# Substitutions in an antibody Fv against a DUF2829 protein

The target is a DUF2829 domain-containing protein from Bacillota: MNIIEAIKKALQENKAITNPDDLEGGLAFLPTNSDCFGIVLMPTEPILDRKDGISTEVWQAPGRFWNPRAADLLREDWELV

The starting Fv, each chain numbered sequentially: VH: EVKLLESGPGLVQPSQTLSLTCTVSGFSLTKYAVSWVRQPPGKGLEWIAAIFKKGGTRYNSALKSRLSINRDTSKSQVFLKMNSLQTEDTAIYFCTRAYLLWDIDYWGPGTMVTVSS VL: DIQMTQSPPSLSASLGDKVTITCQASQDIFILLAWYQQKPGKAPRQLIRYVELTNLGTPSRFSGSGSGRDFSFSISNVASEDIASYYCLQMRSLNTFGAGTKLEIK

Backbone model:
Amino acid sequence: MNIIEAIKKALQENKAITNPDDLEGGLAFLPTNSDCFGIVLMPTEPILDRKDGISTEVWQAPGRFWNPRAADLLREDWELV
Amino acid sequence: EVKLLESGPGLVQPSQTLSLTCTVSGFSLTKYAVSWVRQPPGKGLEWIAAIFKKGGTRYNSALKSRLSINRDTSKSQVFLKMNSLQTEDTAIYFCTRAYLLWDIDYWGPGTMVTVSS
Amino acid sequence: DIQMTQSPPSLSASLGDKVTITCQASQDIFILLAWYQQKPGKAPRQLIRYVELTNLGTPSRFSGSGSGRDFSFSISNVASEDIASYYCLQMRSLNTFGAGTKLEIK
Repeated sequence: MNIIEAIKKALQENKAITNPDDLEGGLAFLPTNSDCFGIVLMPTEPILDRKDGISTEVWQAPGRFWNPRAADLLREDWELV
Repeated sequence: EVKLLESGPGLVQPSQTLSLTCTVSGFSLTKYAVSWVRQPPGKGLEWIAAIFKKGGTRYNSALKSRLSINRDTSKSQVFLKMNSLQTEDTAIYFCTRAYLLWDIDYWGPGTMVTVSS
Repeated sequence: DIQMTQSPPSLSASLGDKVTITCQASQDIFILLAWYQQKPGKAPRQLIRYVELTNLGTPSRFSGSGSGRDFSFSISNVASEDIASYYCLQMRSLNTFGAGTKLEIK
């Protein structure tokens, strides 16, 4: 899907969108119509910090106001997560 | 259609180990997290454990020494074990699905577990 | 761990009232908050996710607002089918529910 089609479907289904490159990097984008949040960057995986057999979650805060590059807007391989 | 269905023993004696099974359909355990949430009678909701799409696990800090969550992805089943049961562990236990990391979007009907002599 | 303080523990409302429920997080959770409705004897269902995004089938009289640590959930034009307990859930890490708010219609 192009980004417009992906965002429309994501808003209808209350889901995030991603593409193969961003999915590999553990990233998805939650569309919102909020002036306060914009499109929100969301991690798709818990980040695990393993120390001496103990796993702890290292949580990175999601980002608001995704700042896309032109290539991000132009790609046609957007899909729902 | 997304479905989750809990099964368990119903009645258990104190100090025993609880074993619960959640059977899921309509989604893959390799693509969504599954969590367990419990609710003592007349009380609120308490998240207790999760297993993520790649098999990582997380536990409620107060309960983690007694908990183990595992899965069999080929059978679409998630298993919860809780050791050293006490009467305060009496609750309805819900199996849930989580979207992305922590967004609980679907719930099973729950199974009642009573811990009594 | 993140604690969620939900207020009030119970509400009594007349049909057509507007009611507001609040949740406060012990630390910044950004917009990672959802609201759940649990009718007696039933499993909870998610009404609102990410503070203000209503799910399919959620009546428009339900709304949410807030960010950071302070969040509100409102029901305008309360109806009899709104008799339920309502819970917030923080979705940043290790899921923590608020203690719940029981809504009764007088």

Every structure and binding outcome here comes from computational prediction, not measurement.

## VH R58N and Y99L

What is your best estimate: does this pair strengthen, weaken or preserve binding?

Prediction: Roughly preserves it. VH Asn58 trades target Glu57 for Thr56 (residues without VH or VL are the target's). VH Leu99 gives up Lys15 and backbone hydrogen bonds to Ala16 and Val81, but new bonds elsewhere, to Thr44 and Ser55, may compensate. The starting Fv remains the template, the best design so far.

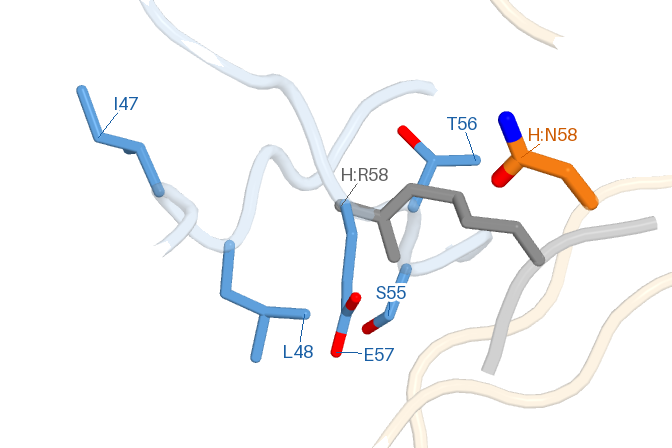
VH R58N near Thr56 and Glu57, with the old side chain gray, the new orange and target residues blue. In every panel, a dashed line is a polar contact in that particular model; only those that persist from model to model count as bonds in the text.

## VH K54Y and L100E

True or false: these substitutions favor binding.

Prediction: False; they strongly disfavor it. VH Lys54 contacts Glu45 and VH Leu100 contacts Met42 in the template, but the mutant cannot be placed reliably. A charge beside nonpolar Met42 may be costly.

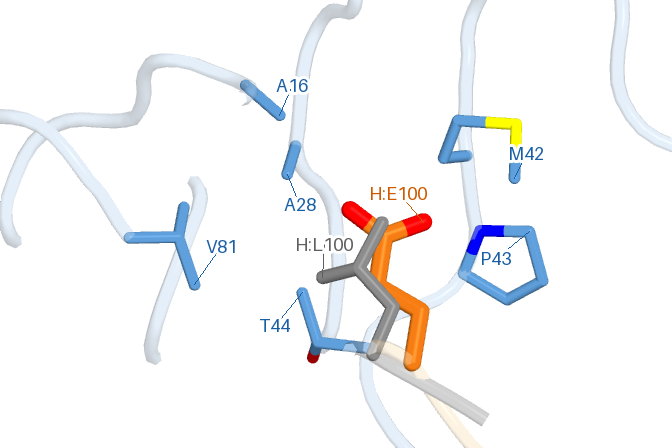
VH L100E near Met42 and Val81, overlaid on the template's pose.

## VH G56Y, VL R49K and Y50F

Is this mutant going to bind worse?

Prediction: No, better, and it becomes the template. Where glycine has no steady partner, VH Tyr56 meets Pro46, Leu48, Glu57 and Trp59. VL Lys49 keeps Asn14, and VL Phe50 keeps Leu30 and Met42. The added ring plausibly helps, but is not tested alone.

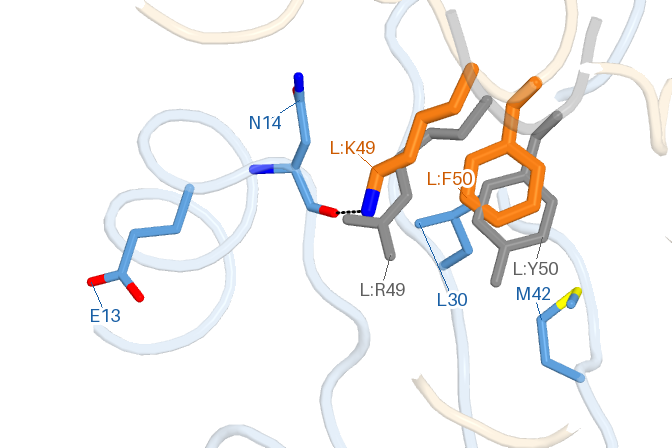
VL Y50F and R49K near Asn14, Leu30 and Met42.

## VH L100F, VL F30I and L32F

Would you expect stronger, weaker or unchanged binding?

Prediction: Weaker. VH Phe100 adds Thr44 and Trp59, but VL Phe32 loses Met42, and VL Ile30 leaves Phe37, Val40 and Arg64 to graze Ala61. The pose shifts, perhaps to accommodate the new rings.

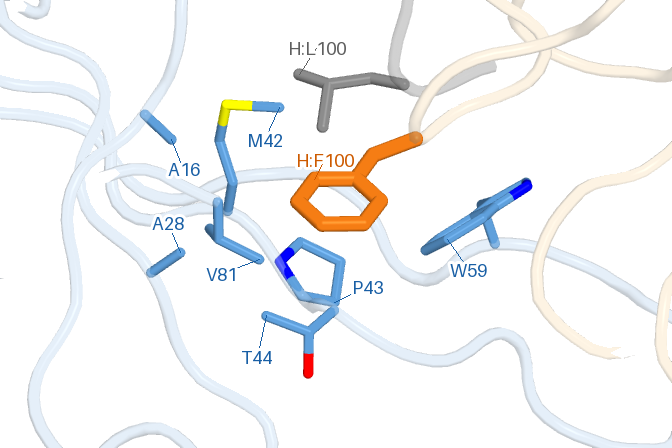
VH L100F among Met42, Thr44, Trp59 and Val81.

## VH Y56F and VL F30I

True or false: this pair improves on the template's binding.

Prediction: True, and both carry forward. VH Phe56 keeps the tyrosine's partners, suggesting the hydroxyl is dispensable. VL Ile30 retains Phe37 and Arg64 while exchanging Val40 for Pro62 and Gly63. Neither substitution can be credited alone.

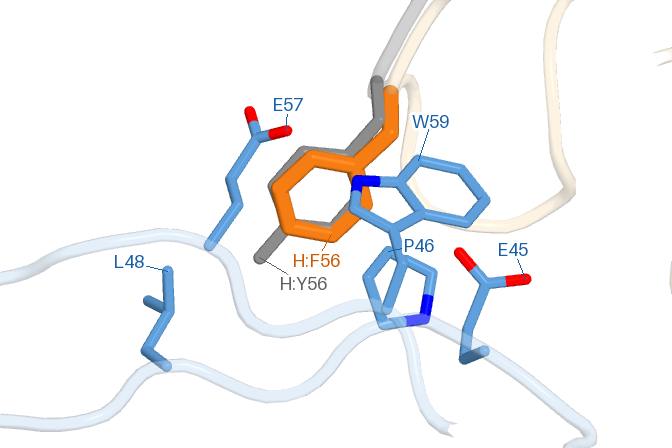
VH Y56F beside Pro46, Leu48, Glu57 and Trp59.

## VL R92Y

Will tyrosine here bind worse?

Prediction: No, better, giving a new template. VL Tyr92 keeps Pro62 and adds Ala61. A flat ring probably suits these small, nonpolar loop residues better than a flexible, charged arginine.

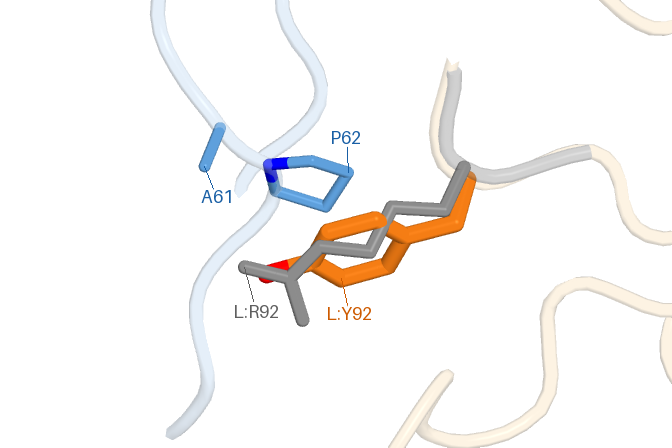
VL R92Y beside Ala61 and Pro62.

## VH F56N and R58M, VL T54Q

Do these substitutions strengthen, weaken or preserve binding?

Prediction: They weaken it. VH Asn56 retains only Pro46, while VH Met58 still meets Trp59 and VL Gln54 still brushes Asn14. The missing ring is the likeliest explanation.

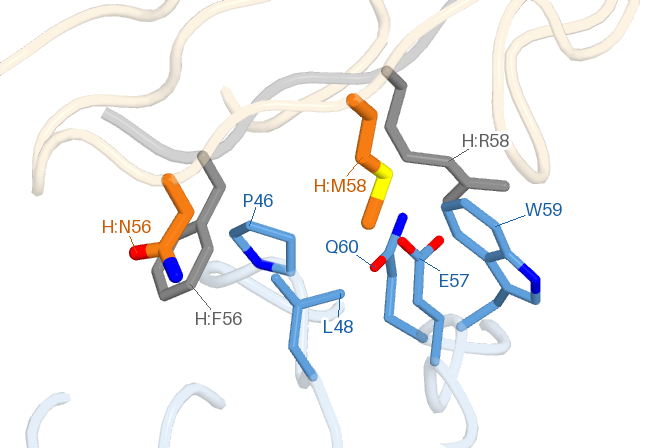
VH F56N and R58M near Pro46, Leu48 and Trp59.

## VH K54N, VL I30D and L53N

True or false: this trio favors binding.

Prediction: False; it greatly disfavors it. VL Asp30 swaps broad packing for a salt bridge to Arg64. VH Asn54 trades the Glu45 salt bridge for a hydrogen bond to Glu57, and VL Asn53 bonds to Asn14. The pose moves, and VH Phe56 loses Pro46 and Trp59. The new polar links apparently cannot repay these losses.

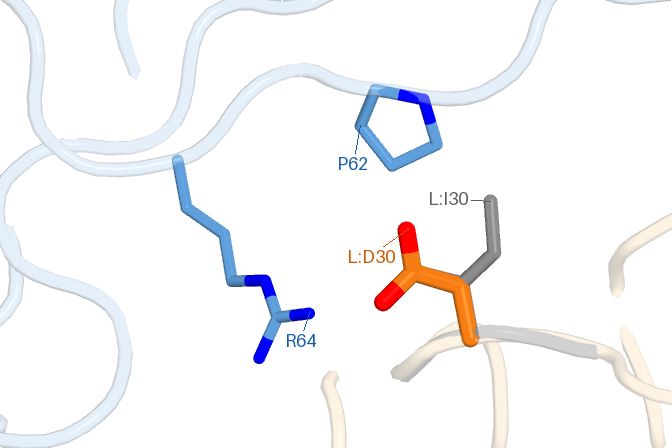
VL I30D near Pro62 and Arg64, with the template overlaid on the new pose.

## VL I30F and S93N

Does this mutant bind worse?

Prediction: No, about equally, so the template stays. VL Phe30 covers the isoleucine's patch except Val40, and neither residue at VL 93 steadily touches the target.

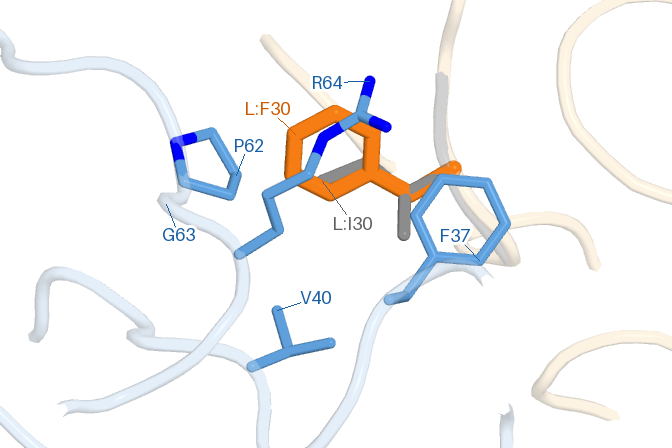
VL I30F near Phe37, Val40 and Arg64.

## VH Y32F and F56Y, VL L53R

Your estimate: stronger, weaker or similar binding?

Prediction: Stronger, and this becomes the template. VL Arg53 keeps Asn14 and adds a hydrogen bond to the Pro31 backbone. VH Tyr56 keeps the same partners, and VH Phe32 drops a faint Lys15 contact. The new bond may explain the gain, though it is not isolated.

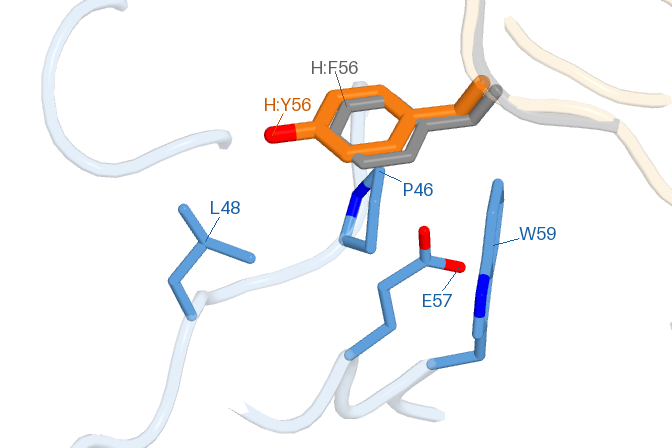
VH F56Y beside Pro46, Leu48, Glu57 and Trp59.

## VH R58Q, VL L32V and Y92R

True or false: binding benefits from these substitutions.

Prediction: False; it suffers. VH Gln58 keeps Trp59 and VL Val32 keeps Met42 and Pro62, but VL Arg92 loses Pro62. Poorer coverage of that proline may contribute.

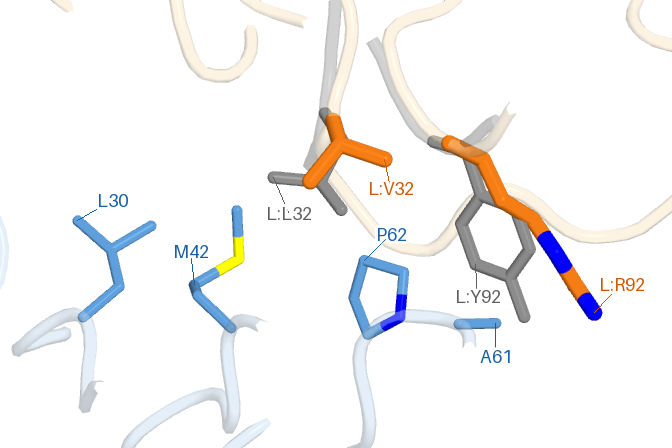
VL L32V and Y92R near Met42, Ala61 and Pro62.

## VH R58W and L101I

Is this pair going to bind worse?

Prediction: Yes, far worse. VH Trp58 adds Pro46 and Val58, yet VH Tyr56 loses Trp59 and VH Ile101 loses Pro43. The bulky tryptophan may crowd its neighbor, and isoleucine's earlier branch may fit poorly.

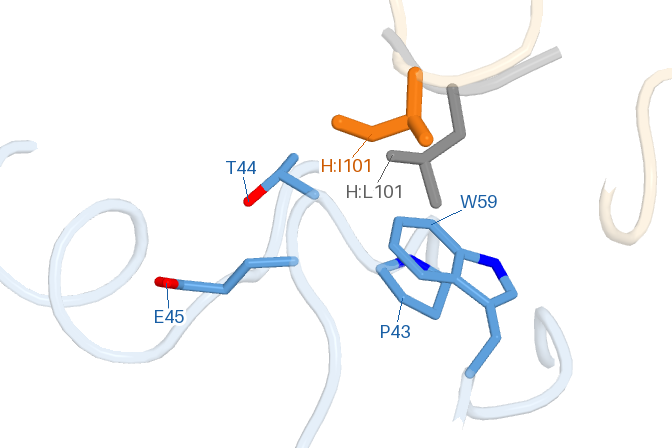
VH L101I near Pro43, Thr44 and Trp59.

## VL I30V

Does valine strengthen, weaken or preserve binding?

Prediction: Roughly preserves it, and the template stays. VL Val30 holds Phe37 and Arg64 while releasing Val40, Pro62 and Gly63, so those extra contacts seem to add little.

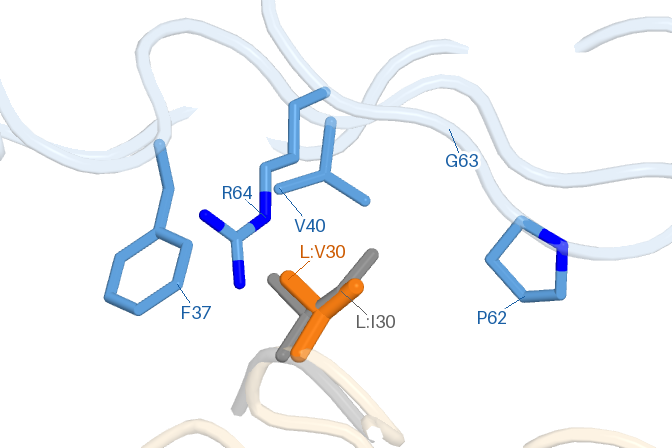
VL I30V near Phe37, Pro62 and Arg64.

## VH K54R and Y56D, VL D28Y

True or false: this combination favors binding.

Prediction: False; it sharply disfavors it. VH Asp56 hydrogen-bonds to Trp59, but sacrifices ring packing and sits near Glu57, probably repelling it. VL Tyr28 trades the Arg64 salt bridge for contact with Phe37, while VH Arg54 keeps the bridge to Glu45.

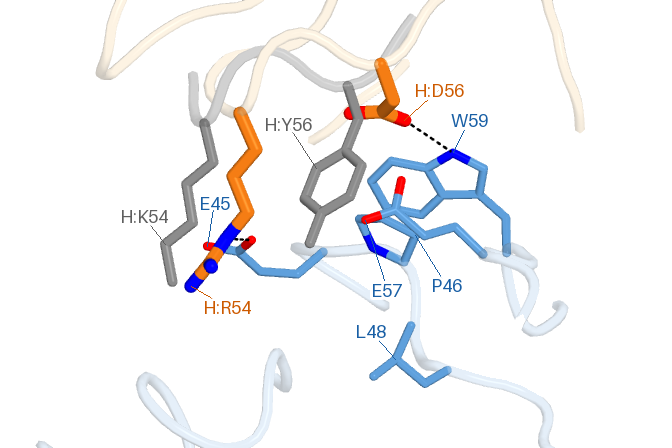
VH Y56D and K54R near Glu45, Glu57 and Trp59.

## VH R58D, VL F50L and Y92Q

Will this mutant bind worse?

Prediction: Yes, much worse. VH Asp58 only grazes Trp59, which VH Tyr56 loses altogether. VL Gln92 drops Ala61, while VL Leu50 still reaches Leu30. Packing losses in both chains may add up.

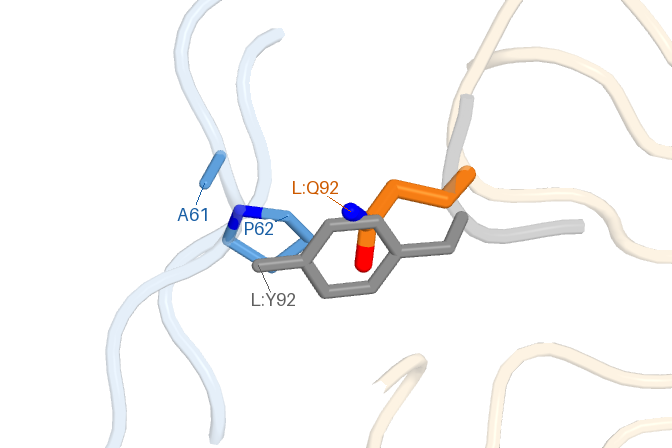
VL Y92Q beside Ala61 and Pro62.

## VL Y92R

Alone, does this reversal strengthen, weaken or preserve binding?

Prediction: Weakens it. VL Arg92 keeps Pro62 but loses Ala61, mirroring the forward substitution and supporting a preference for tyrosine.

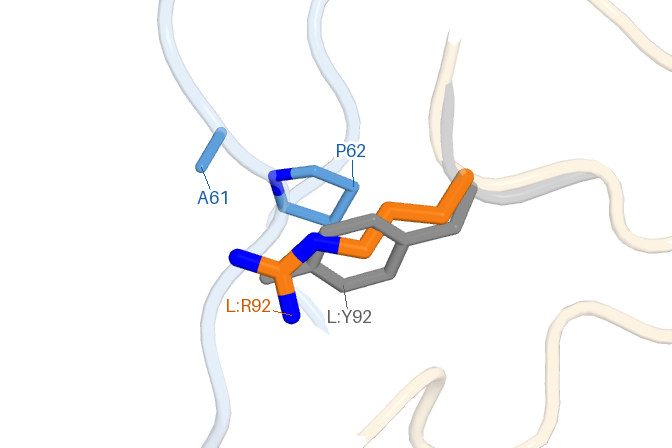
VL Y92R beside Ala61 and Pro62.

## VH L101Y

True or false: tyrosine here favors binding.

Prediction: False; it strongly disfavors it. VH Tyr101 keeps Pro43, Thr44 and Trp59, adds Glu45 and Pro46, and hydrogen-bonds to the Glu45 backbone. These contacts do not explain the drop; perhaps the ring fits only with strain.

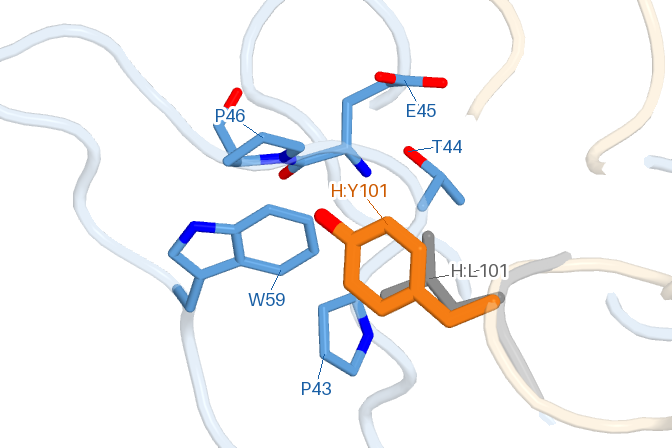
VH L101Y among Pro43, Glu45, Pro46 and Trp59.

## VH F52Y and L101M

Is binding going to be worse?

Prediction: Yes, worse. VH Tyr52 still meets Trp59, and VH Met101 adds Glu45 to the leucine's partners. Again, the contacts offer no clear cause.

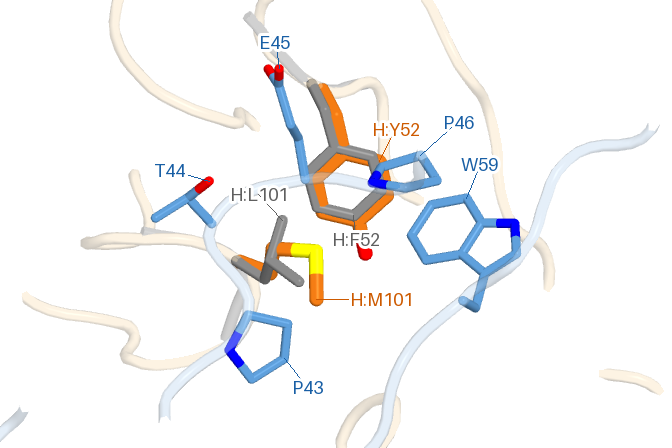
VH L101M and F52Y near Pro43, Glu45 and Trp59.

## The final template

The best design carries VH Y32F and G56Y with VL F30I, R49K, Y50F, L53R and R92Y. It is predicted to bind far better than the starting Fv, through a confidently modelled interface.

Its sequence: VH: EVKLLESGPGLVQPSQTLSLTCTVSGFSLTKFAVSWVRQPPGKGLEWIAAIFKKGYTRYNSALKSRLSINRDTSKSQVFLKMNSLQTEDTAIYFCTRAYLLWDIDYWGPGTMVTVSS VL: DIQMTQSPPSLSASLGDKVTITCQASQDIIILLAWYQQKPGKAPRQLIKFVERTNLGTPSRFSGSGSGRDFSFSISNVASEDIASYYCLQMYSLNTFGAGTKLEIK

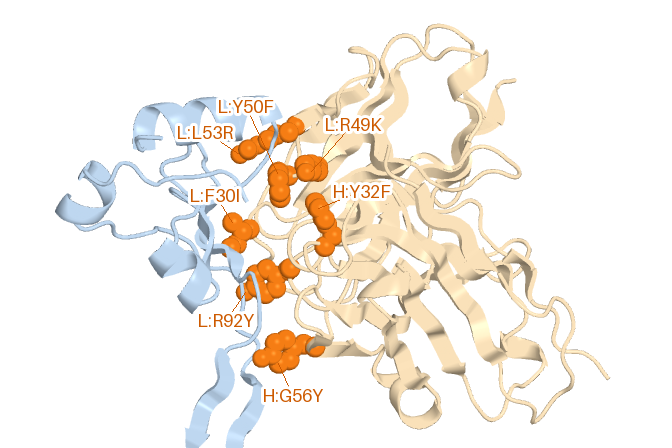
The final complex, target pale blue and binder pale orange, with substituted side chains as orange spheres.

## What does this target want?

In VH, the predictions favor an aromatic ring at 56, tyrosine or phenylalanine, against Pro46, Leu48, Glu57 and Trp59. They favor leucine at 101, against Pro43, Thr44 and Trp59, and, less certainly, at 100, against Met42 and Val81.

In VL, they favor tyrosine at 92, over Ala61 and Pro62, and a hydrophobic residue at 30, beside Phe37 and Arg64, where isoleucine, valine and phenylalanine all serve.

Polar links accompany this packing, though none is tested alone: salt bridges from VH Lys54 to Glu45 and VL Asp28 to Arg64, and hydrogen bonds from VL Lys49 and VL Arg53 to the backbone at Asn14 and Pro31.

The predictions argue against acidic residues at VH 56, VH 100 or VL 30, although each appears only alongside other substitutions. They also discourage replacing either VH leucine with a ring, even when it touches more of the target.